# Fitting an antibody to a DUF2267 domain-containing protein

This site on a DUF2267 domain-containing protein poses a mixed chemical problem. A loop offers a greasy methionine beside polar backbone groups, while the neighbouring helices carry both positive and negative charges. A binder has to cover the nonpolar surface without stranding polar groups away from water.

Target sequence: MPMPLEYRQASADFDAFMKDLVATSMLTSSHQAYTMLQAVLQVFRRRLTAAEAISFANVLPPVLRAIFVSDWDVESPRVPFAQRDALMKEVRAFRHEHNLSTETAIEEVTSTIRRHVDPAAFDRVMKTLSDEARGFWSMGSV

Starting antibody Fv: VH: QVQLQESGPGLVKPSETLSLTCTVSGFIGIGFLTHWVRQAPGKGLEWLGVINYYGKTKYNTPFTSRLTISVDTSKNQFSLKLSSVTAADTAVYYCARDEDLSLKHWGQGTLVTVSS VL: EIVLTQSPDFQSVTPKEKVTITCRASQSVGTQLHWYQQKPDQSPKLLIKHASTLLSGIPSRFSGSGSGTDFTLTINSLEAEDAATYYCQQYYQVRTTFGQGTKLEIK

Predicted structure:
Amino acid sequence: MPMPLEYRQASADFDAFMKDLVATSMLTSSHQAYTMLQAVLQVFRRRLTAAEAISFANVLPPVLRAIFVSDWDVESPRVPFAQRDALMKEVRAFRHEHNLSTETAIEEVTSTIRRHVDPAAFDRVMKTLSDEARGFWSMGSV
Amino acid sequence: QVQLQESGPGLVKPSETLSLTCTVSGFIGIGFLTHWVRQAPGKGLEWLGVINYYGKTKYNTPFTSRLTISVDTSKNQFSLKLSSVTAADTAVYYCARDEDLSLKHWGQGTLVTVSS
Amino acid sequence: EIVLTQSPDFQSVTPKEKVTITCRASQSVGTQLHWYQQKPDQSPKLLIKHASTLLSGIPSRFSGSGSGTDFTLTINSLEAEDAATYYCQQYYQVRTTFGQGTKLEIK
């Protein structure tokens, strides 16, 4: 039996995602865009249980799914969601010396992710998460 | 093959608004930026600004009060408006497409003369 | 704003000779520097991207080198058709800038 198509195309799909994110953010390096993506995903991940994180990861493209769970210490205490400006400060503080994230990083990663996932599957997972988790992936609400 | 073409009036009166359109054939859209660059007669290249498929812009600082760049994705068109023009705005205007962080595709350019 | 300064502004050259054009950036741009050729009444044409990558269809007599703040475009054996103005461009910032240009003429 052949393996699922998404795994055969994983590298090409990730390249397309990164090209979109670079153009969306107007960063001038895929390395800068990668660090911004990693920061946004990890700020979100810190607010989730392992079960919630697995549910969220399952709707991501394969390479993003791997990035989302990479180097995760599941024993670290969860942190509560915060106001958008505090979340943005966390994103920009991530790997401080390597991070050139934009002031609108969460919005740019959100819009890019939403273009690269099945919208019905994404919305179903969002309904299983808290209002604050859904708000994280919206354009500036809650 | 991507081709870009600028169009618009070749003559604009001082104090009026210069308005140009860049039409893209073979347009792919999402992963690319469109830049506007101008060149006054006998002078070098001057970057004006950039827009992505979703309408986000960045402008060269001296132009932020006068310049508007927009996109109509249904027509594969990008527009440039430069208000309150003077003779100093006389130039050949180019649109160029950013692929892989370089300007690989350029339009042929259109001369705009600002004169009474 | 990142300023790019080219040298020389103008050079009259003999065919078959080696030509070197320099571009100096006011701050490091890594390798995100590109070279363009512009002939009279034509659009700029991308020759070299990312400091040293020659575009397909460009003659192998063209080469680029450098990183950080100092960059060089070399034409190893100048041909008459190479008479043009050459620009460097930094794309380290999305607010990109161009050098002032170097005009080459044939003696």

All structures and outcomes here come from computational prediction rather than measurement, so real binding may differ. Numbering runs sequentially along each chain.

At the start, heavy-chain L33, V50, N52, K56 and K58 gather around target M26, along with light-chain V94. Heavy-chain L101 and light-chain Q32, Y91 and Y92 meet target T28. Each round edits the current lead, the best design so far.

## Round 1: heavy-chain I30->R / light-chain Y92->F

Does this pair of edits damage the interface? No, it is predicted to benefit binding, and both edits enter the current lead.

Heavy-chain I30 rests against target D20, whereas R30 lies along target R115 despite their like charges. Heavy-chain Y54 gains a hydrogen bond to target D20, which may offset that repulsion. Light-chain F92 keeps the backbone hydrogen bond to target T28, which needs no tyrosine hydroxyl. Neither edit can be credited alone.

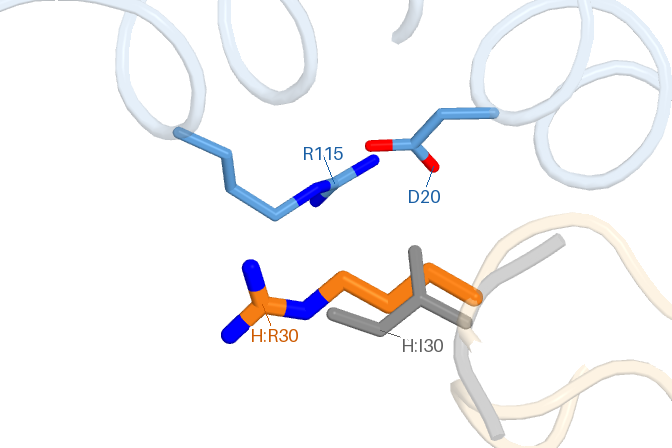
Heavy-chain I30->R near target D20 and R115, with the old side chain gray, the new one orange and target residues blue. The close-ups each come from a single predicted structure, whose polar contacts are dashed; the text follows the consensus of the predictions, so the two can differ.

## Round 2: heavy-chain Y54->F / light-chain F92->L

Are these edits a help, a hindrance, or neither? A large hindrance to predicted binding, so the current lead stays.

Without its hydroxyl, heavy-chain F54 cannot hydrogen-bond to target D20 and R115. The pose shifts, and the ring settles against target T104, E107, E108, S111 and M139. Light-chain L92 loses steady contact, and heavy-chain N52 trades its bond to the target A23 backbone for one to E108. The new contacts apparently fail to replace the old, though either edit could be responsible.

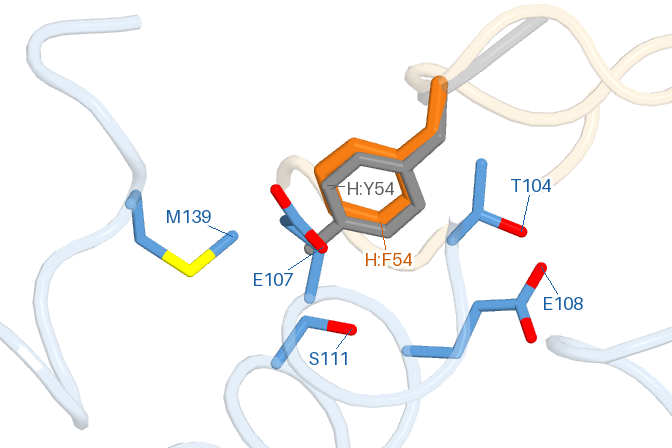
Heavy-chain Y54->F with target T104, E107, E108, S111 and M139, the old binder overlaid on the new pose.

## Round 3: heavy-chain G31->T

Tighter or looser binding with threonine here? Tighter, the prediction says, and the edit is kept.

Heavy-chain G31 only grazes the target helix, while T31 sits against target K19 and D20. A small side chain probably fills space that glycine leaves empty. Meanwhile, heavy-chain R30 eases away from target R115, and heavy-chain Y54 loses its bond to target D20.

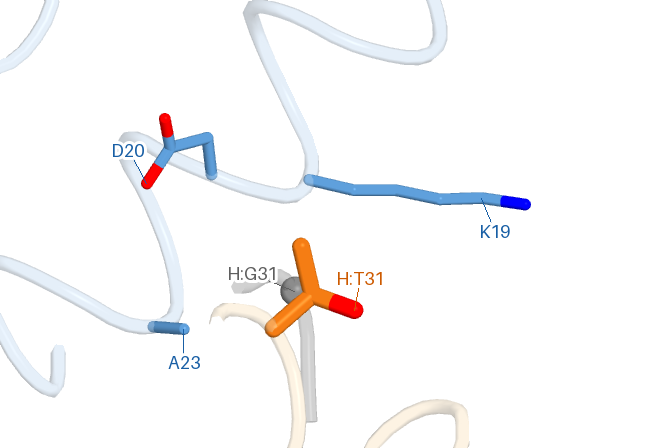
Heavy-chain G31->T beside target K19, D20 and A23.

## Round 4: heavy-chain R30->M / light-chain F92->L

Does the interface suffer from these edits? Yes, modelled binding suffers greatly, and both are dropped.

Heavy-chain R30 has only marginal contact, and M30 finds nothing steady. Light-chain L92 retains the backbone bond to target T28, but light-chain Q32 loses its own bond there. Leucine at light-chain 92 also features in round 2, suggesting that an aromatic ring supports this region, although neither round isolates it.

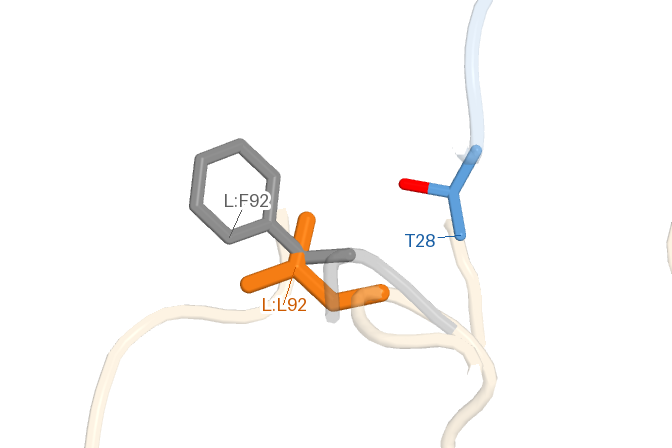
Light-chain F92->L beside target T28.

## Round 5: heavy-chain T31->V / heavy-chain Y54->R

What is the verdict on this pair: help, hindrance, or neither? A predicted hindrance, leaving the current lead unchanged.

Heavy-chain V31 covers target K19 and D20 much as threonine does. Heavy-chain R54 gives up tyrosine's hold on target R115 for a salt bridge with E107 and a hydrogen bond to S111. Heavy-chain Y53 bonds to target R115 instead, and heavy-chain R30 again approaches that like charge. Excess positive charge may be the cost, but the lost threonine hydroxyl could also matter.

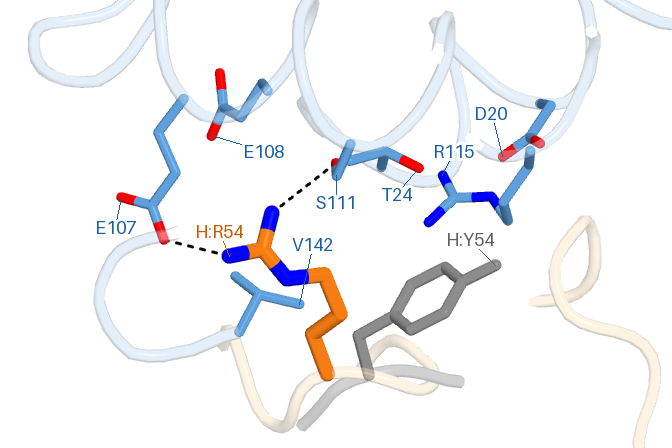
Heavy-chain Y54->R among target residues including E107, S111 and R115.

## Round 6: light-chain Q32->N

Does the shorter amide tighten or loosen binding? It is expected to loosen it, so glutamine stays.

Light-chain Q32 hydrogen-bonds to the backbone of target T28. Asparagine offers the same group on a chain one carbon shorter and hardly reaches that residue. Length therefore seems to matter, and a contact gained between light-chain V94 and target M26 does not compensate.

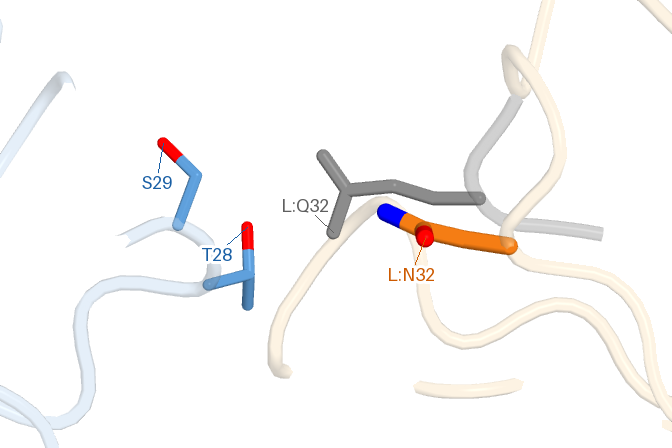
Light-chain Q32->N beside target T28 and S29.

## Round 7: heavy-chain I51->P / light-chain Q32->Y

Is this combination harmful to the interface? Yes, severely so in the prediction, and it is discarded.

In the current lead, heavy-chain I51 skims target M26 and light-chain Q32 bonds to target T28. The variant cannot be placed reliably, so contacts offer no explanation. Proline might distort the backbone, or tyrosine might crowd the target loop.

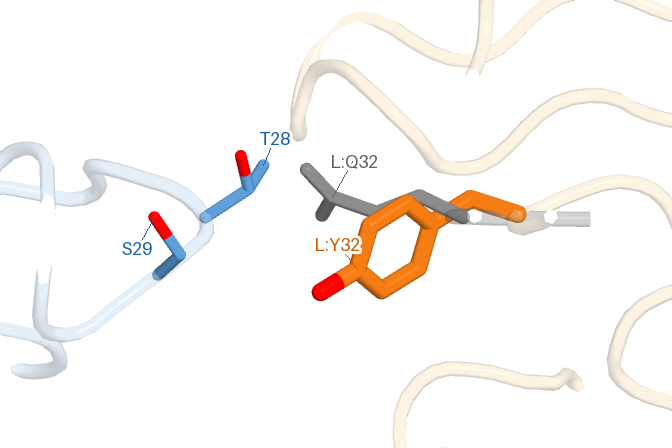
Light-chain Q32->Y with target T28 and S29.

## Round 8: heavy-chain K56->F / light-chain Q32->N

Do these edits help, hinder, or do neither? They greatly hinder computed binding, and neither is kept.

Heavy-chain K56 bonds to the target S25 backbone, lies against M26 and pairs with E108. Phenylalanine cannot make those polar interactions and instead meets target T24, E107, E108, S111 and V142. Heavy-chain K58 takes over the salt bridge, but heavy-chain T31 and L33 lose their helix contacts. Light-chain N32, already unfavorable alone, loses target T28, so the lysine's share is uncertain.

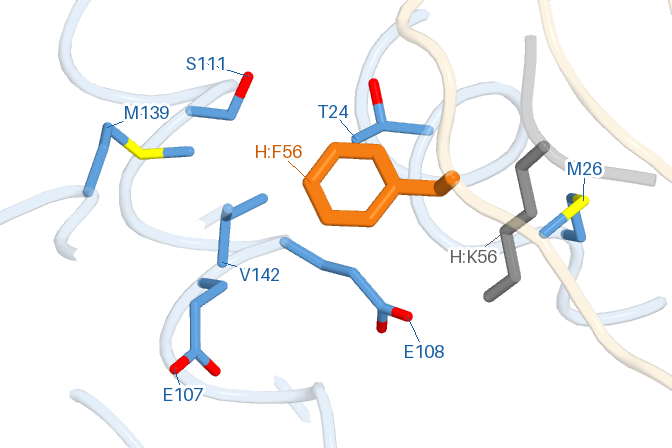
Heavy-chain K56->F among target residues including T24, M26 and E108.

## Round 9: heavy-chain N52->G / light-chain Q32->A

Tighter or looser after trimming both side chains? Far looser, by prediction, so the current lead stands.

Heavy-chain N52 bonds to the backbone of target A23 and T24 and leans on M26, which glycine merely brushes. Light-chain A32 cannot replace glutamine's bond to target T28. Heavy-chain K58 and light-chain V94 gain contact with target M26, but this seems a poor substitute for the hydrogen bonds.

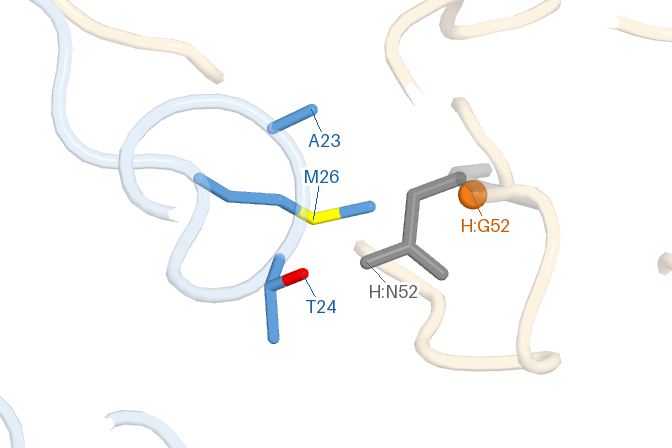
Heavy-chain N52->G beside target A23, T24 and M26.

## Round 10: light-chain V94->I

Does isoleucine here damage the interface? No, predicted binding holds about level, and the edit is not adopted.

Light-chain V94 sits at the edge of contact with target M26 and T28, while the longer I94 rests against both. Added contact does not guarantee a gain.

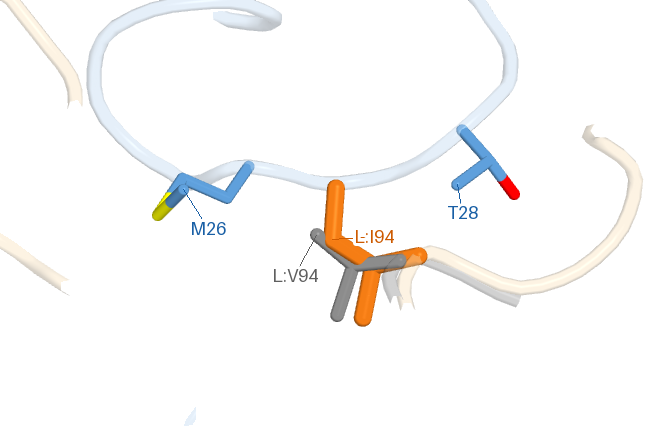
Light-chain V94->I beside target M26 and T28.

## Round 11: heavy-chain Y54->D / light-chain V94->I

Would you call this pairing a help, a hindrance, or neither? A help to modelled binding, and both edits join the current lead.

Light-chain I94 again meets target M26 and T28. Heavy-chain D54 surrenders tyrosine's contacts with target R115 and only grazes T24. Heavy-chain R30 returns to target R115, and heavy-chain K58 replaces L33 against target M26.

Since the isoleucine alone changes little, the aspartate seems to matter, by itself or in combination. Its negative charge might ease the crowding of nearby arginines, as phenylalanine and arginine could not, but no direct contact confirms this.

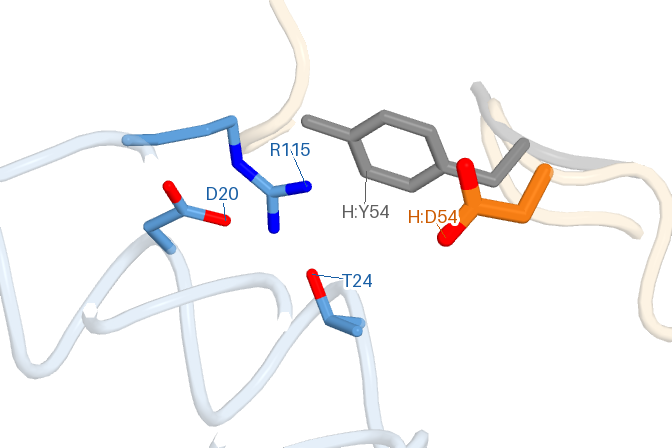
Heavy-chain Y54->D with target D20, T24 and R115.

## Round 12: heavy-chain F32->Q / heavy-chain L101->T

Is binding tighter or looser with these more polar residues? Neither, really, in the prediction, so the current lead remains.

Heavy-chain position 32 is barely within reach of target A23 either way. Heavy-chain T101 largely gives up leucine's contact with target T28, suggesting that this contact contributes little.

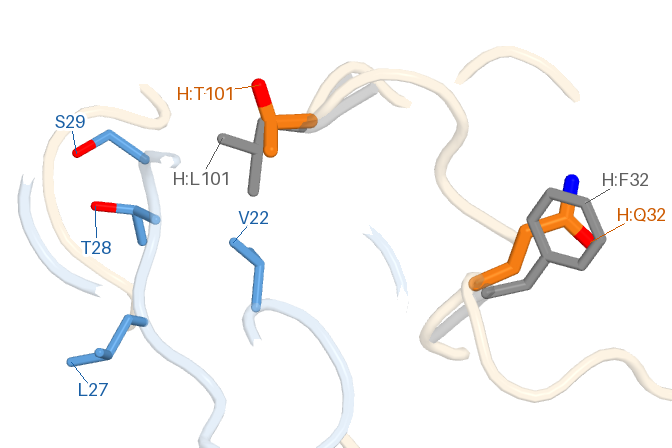
Heavy-chain F32->Q / L101->T with target V22, L27, T28 and S29.

## Round 13: heavy-chain V50->W / heavy-chain K58->V

Do these edits hurt the interface? Yes, binding is expected to suffer badly, and both are rejected.

Heavy-chain V50 and K58 both flank target M26 in the current lead. The variant has no trustworthy placement, so its contacts are unknown. Tryptophan may overfill the space around the methionine.

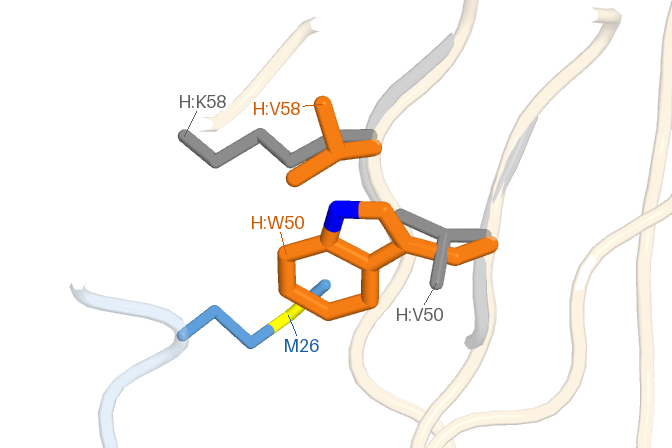
Heavy-chain V50->W / K58->V near target M26, the variant overlaid on the earlier design's pose.

## Round 14: heavy-chain T31->W

Help, hindrance, or neither from a large ring here? A hindrance to computed binding, so threonine stays.

Heavy-chain W31 keeps threonine's contacts with target K19 and D20 and adds A16, so contacts alone do not explain the decline. A bulky ring may suit this charged surface less well than a small polar group.

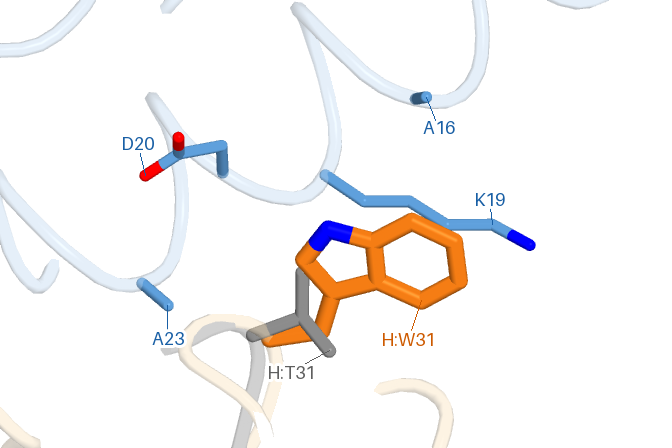
Heavy-chain T31->W beside target A16, K19, D20 and A23.

## Round 15: heavy-chain K58->I / light-chain Q93->H

Tighter or looser after this pair? Neither, as modelled, and the edits are not carried forward.

Heavy-chain I58 lies against target M26 as lysine does, suggesting that hydrocarbon matters more here than charge. Light-chain position 93 stays on the fringe of target T28.

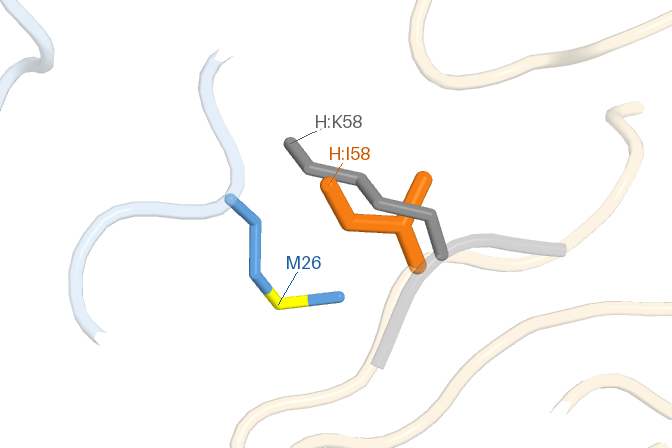
Heavy-chain K58->I beside target M26.

## What this target wants

The best design comes from round 11 and carries heavy-chain I30->R / G31->T / Y54->D with light-chain Y92->F / V94->I. Its interface is confidently modelled, and its predicted binding is far better than the start's.

Final design: VH: QVQLQESGPGLVKPSETLSLTCTVSGFIGRTFLTHWVRQAPGKGLEWLGVINYDGKTKYNTPFTSRLTISVDTSKNQFSLKLSSVTAADTAVYYCARDEDLSLKHWGQGTLVTVSS VL: EIVLTQSPDFQSVTPKEKVTITCRASQSVGTQLHWYQQKPDQSPKLLIKHASTLLSGIPSRFSGSGSGTDFTLTINSLEAEDAATYYCQQYFQIRTTFGQGTKLEIK

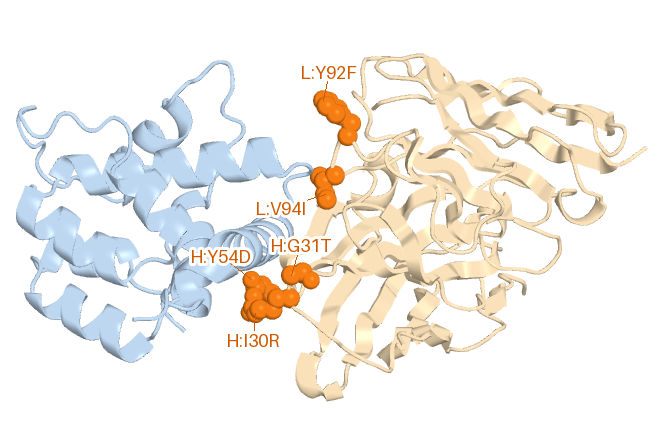
The whole final complex, with the target pale blue, the binder pale orange and side chains that differ from the start as orange spheres.

The predictions favor hydrocarbon around target M26, supplied by heavy-chain V50, the stems of heavy-chain K56 and K58, and light-chain I94. They also favor amides that reach the target backbone: light-chain Q32 at target T28 most clearly, and probably heavy-chain N52 at target A23 and T24.

Along the helices, they favor a small side chain, threonine, at heavy-chain 31. Less certainly, they favor heavy-chain K56 paired with target E108, aspartate at heavy-chain 54 and, back at the loop, an aromatic residue at light-chain 92.

They argue against shortening light-chain Q32 or placing tryptophan at heavy-chain 31. On the evidence of paired edits only, they also discourage leucine at light-chain 92, proline at heavy-chain 51 and great bulk at heavy-chain 50.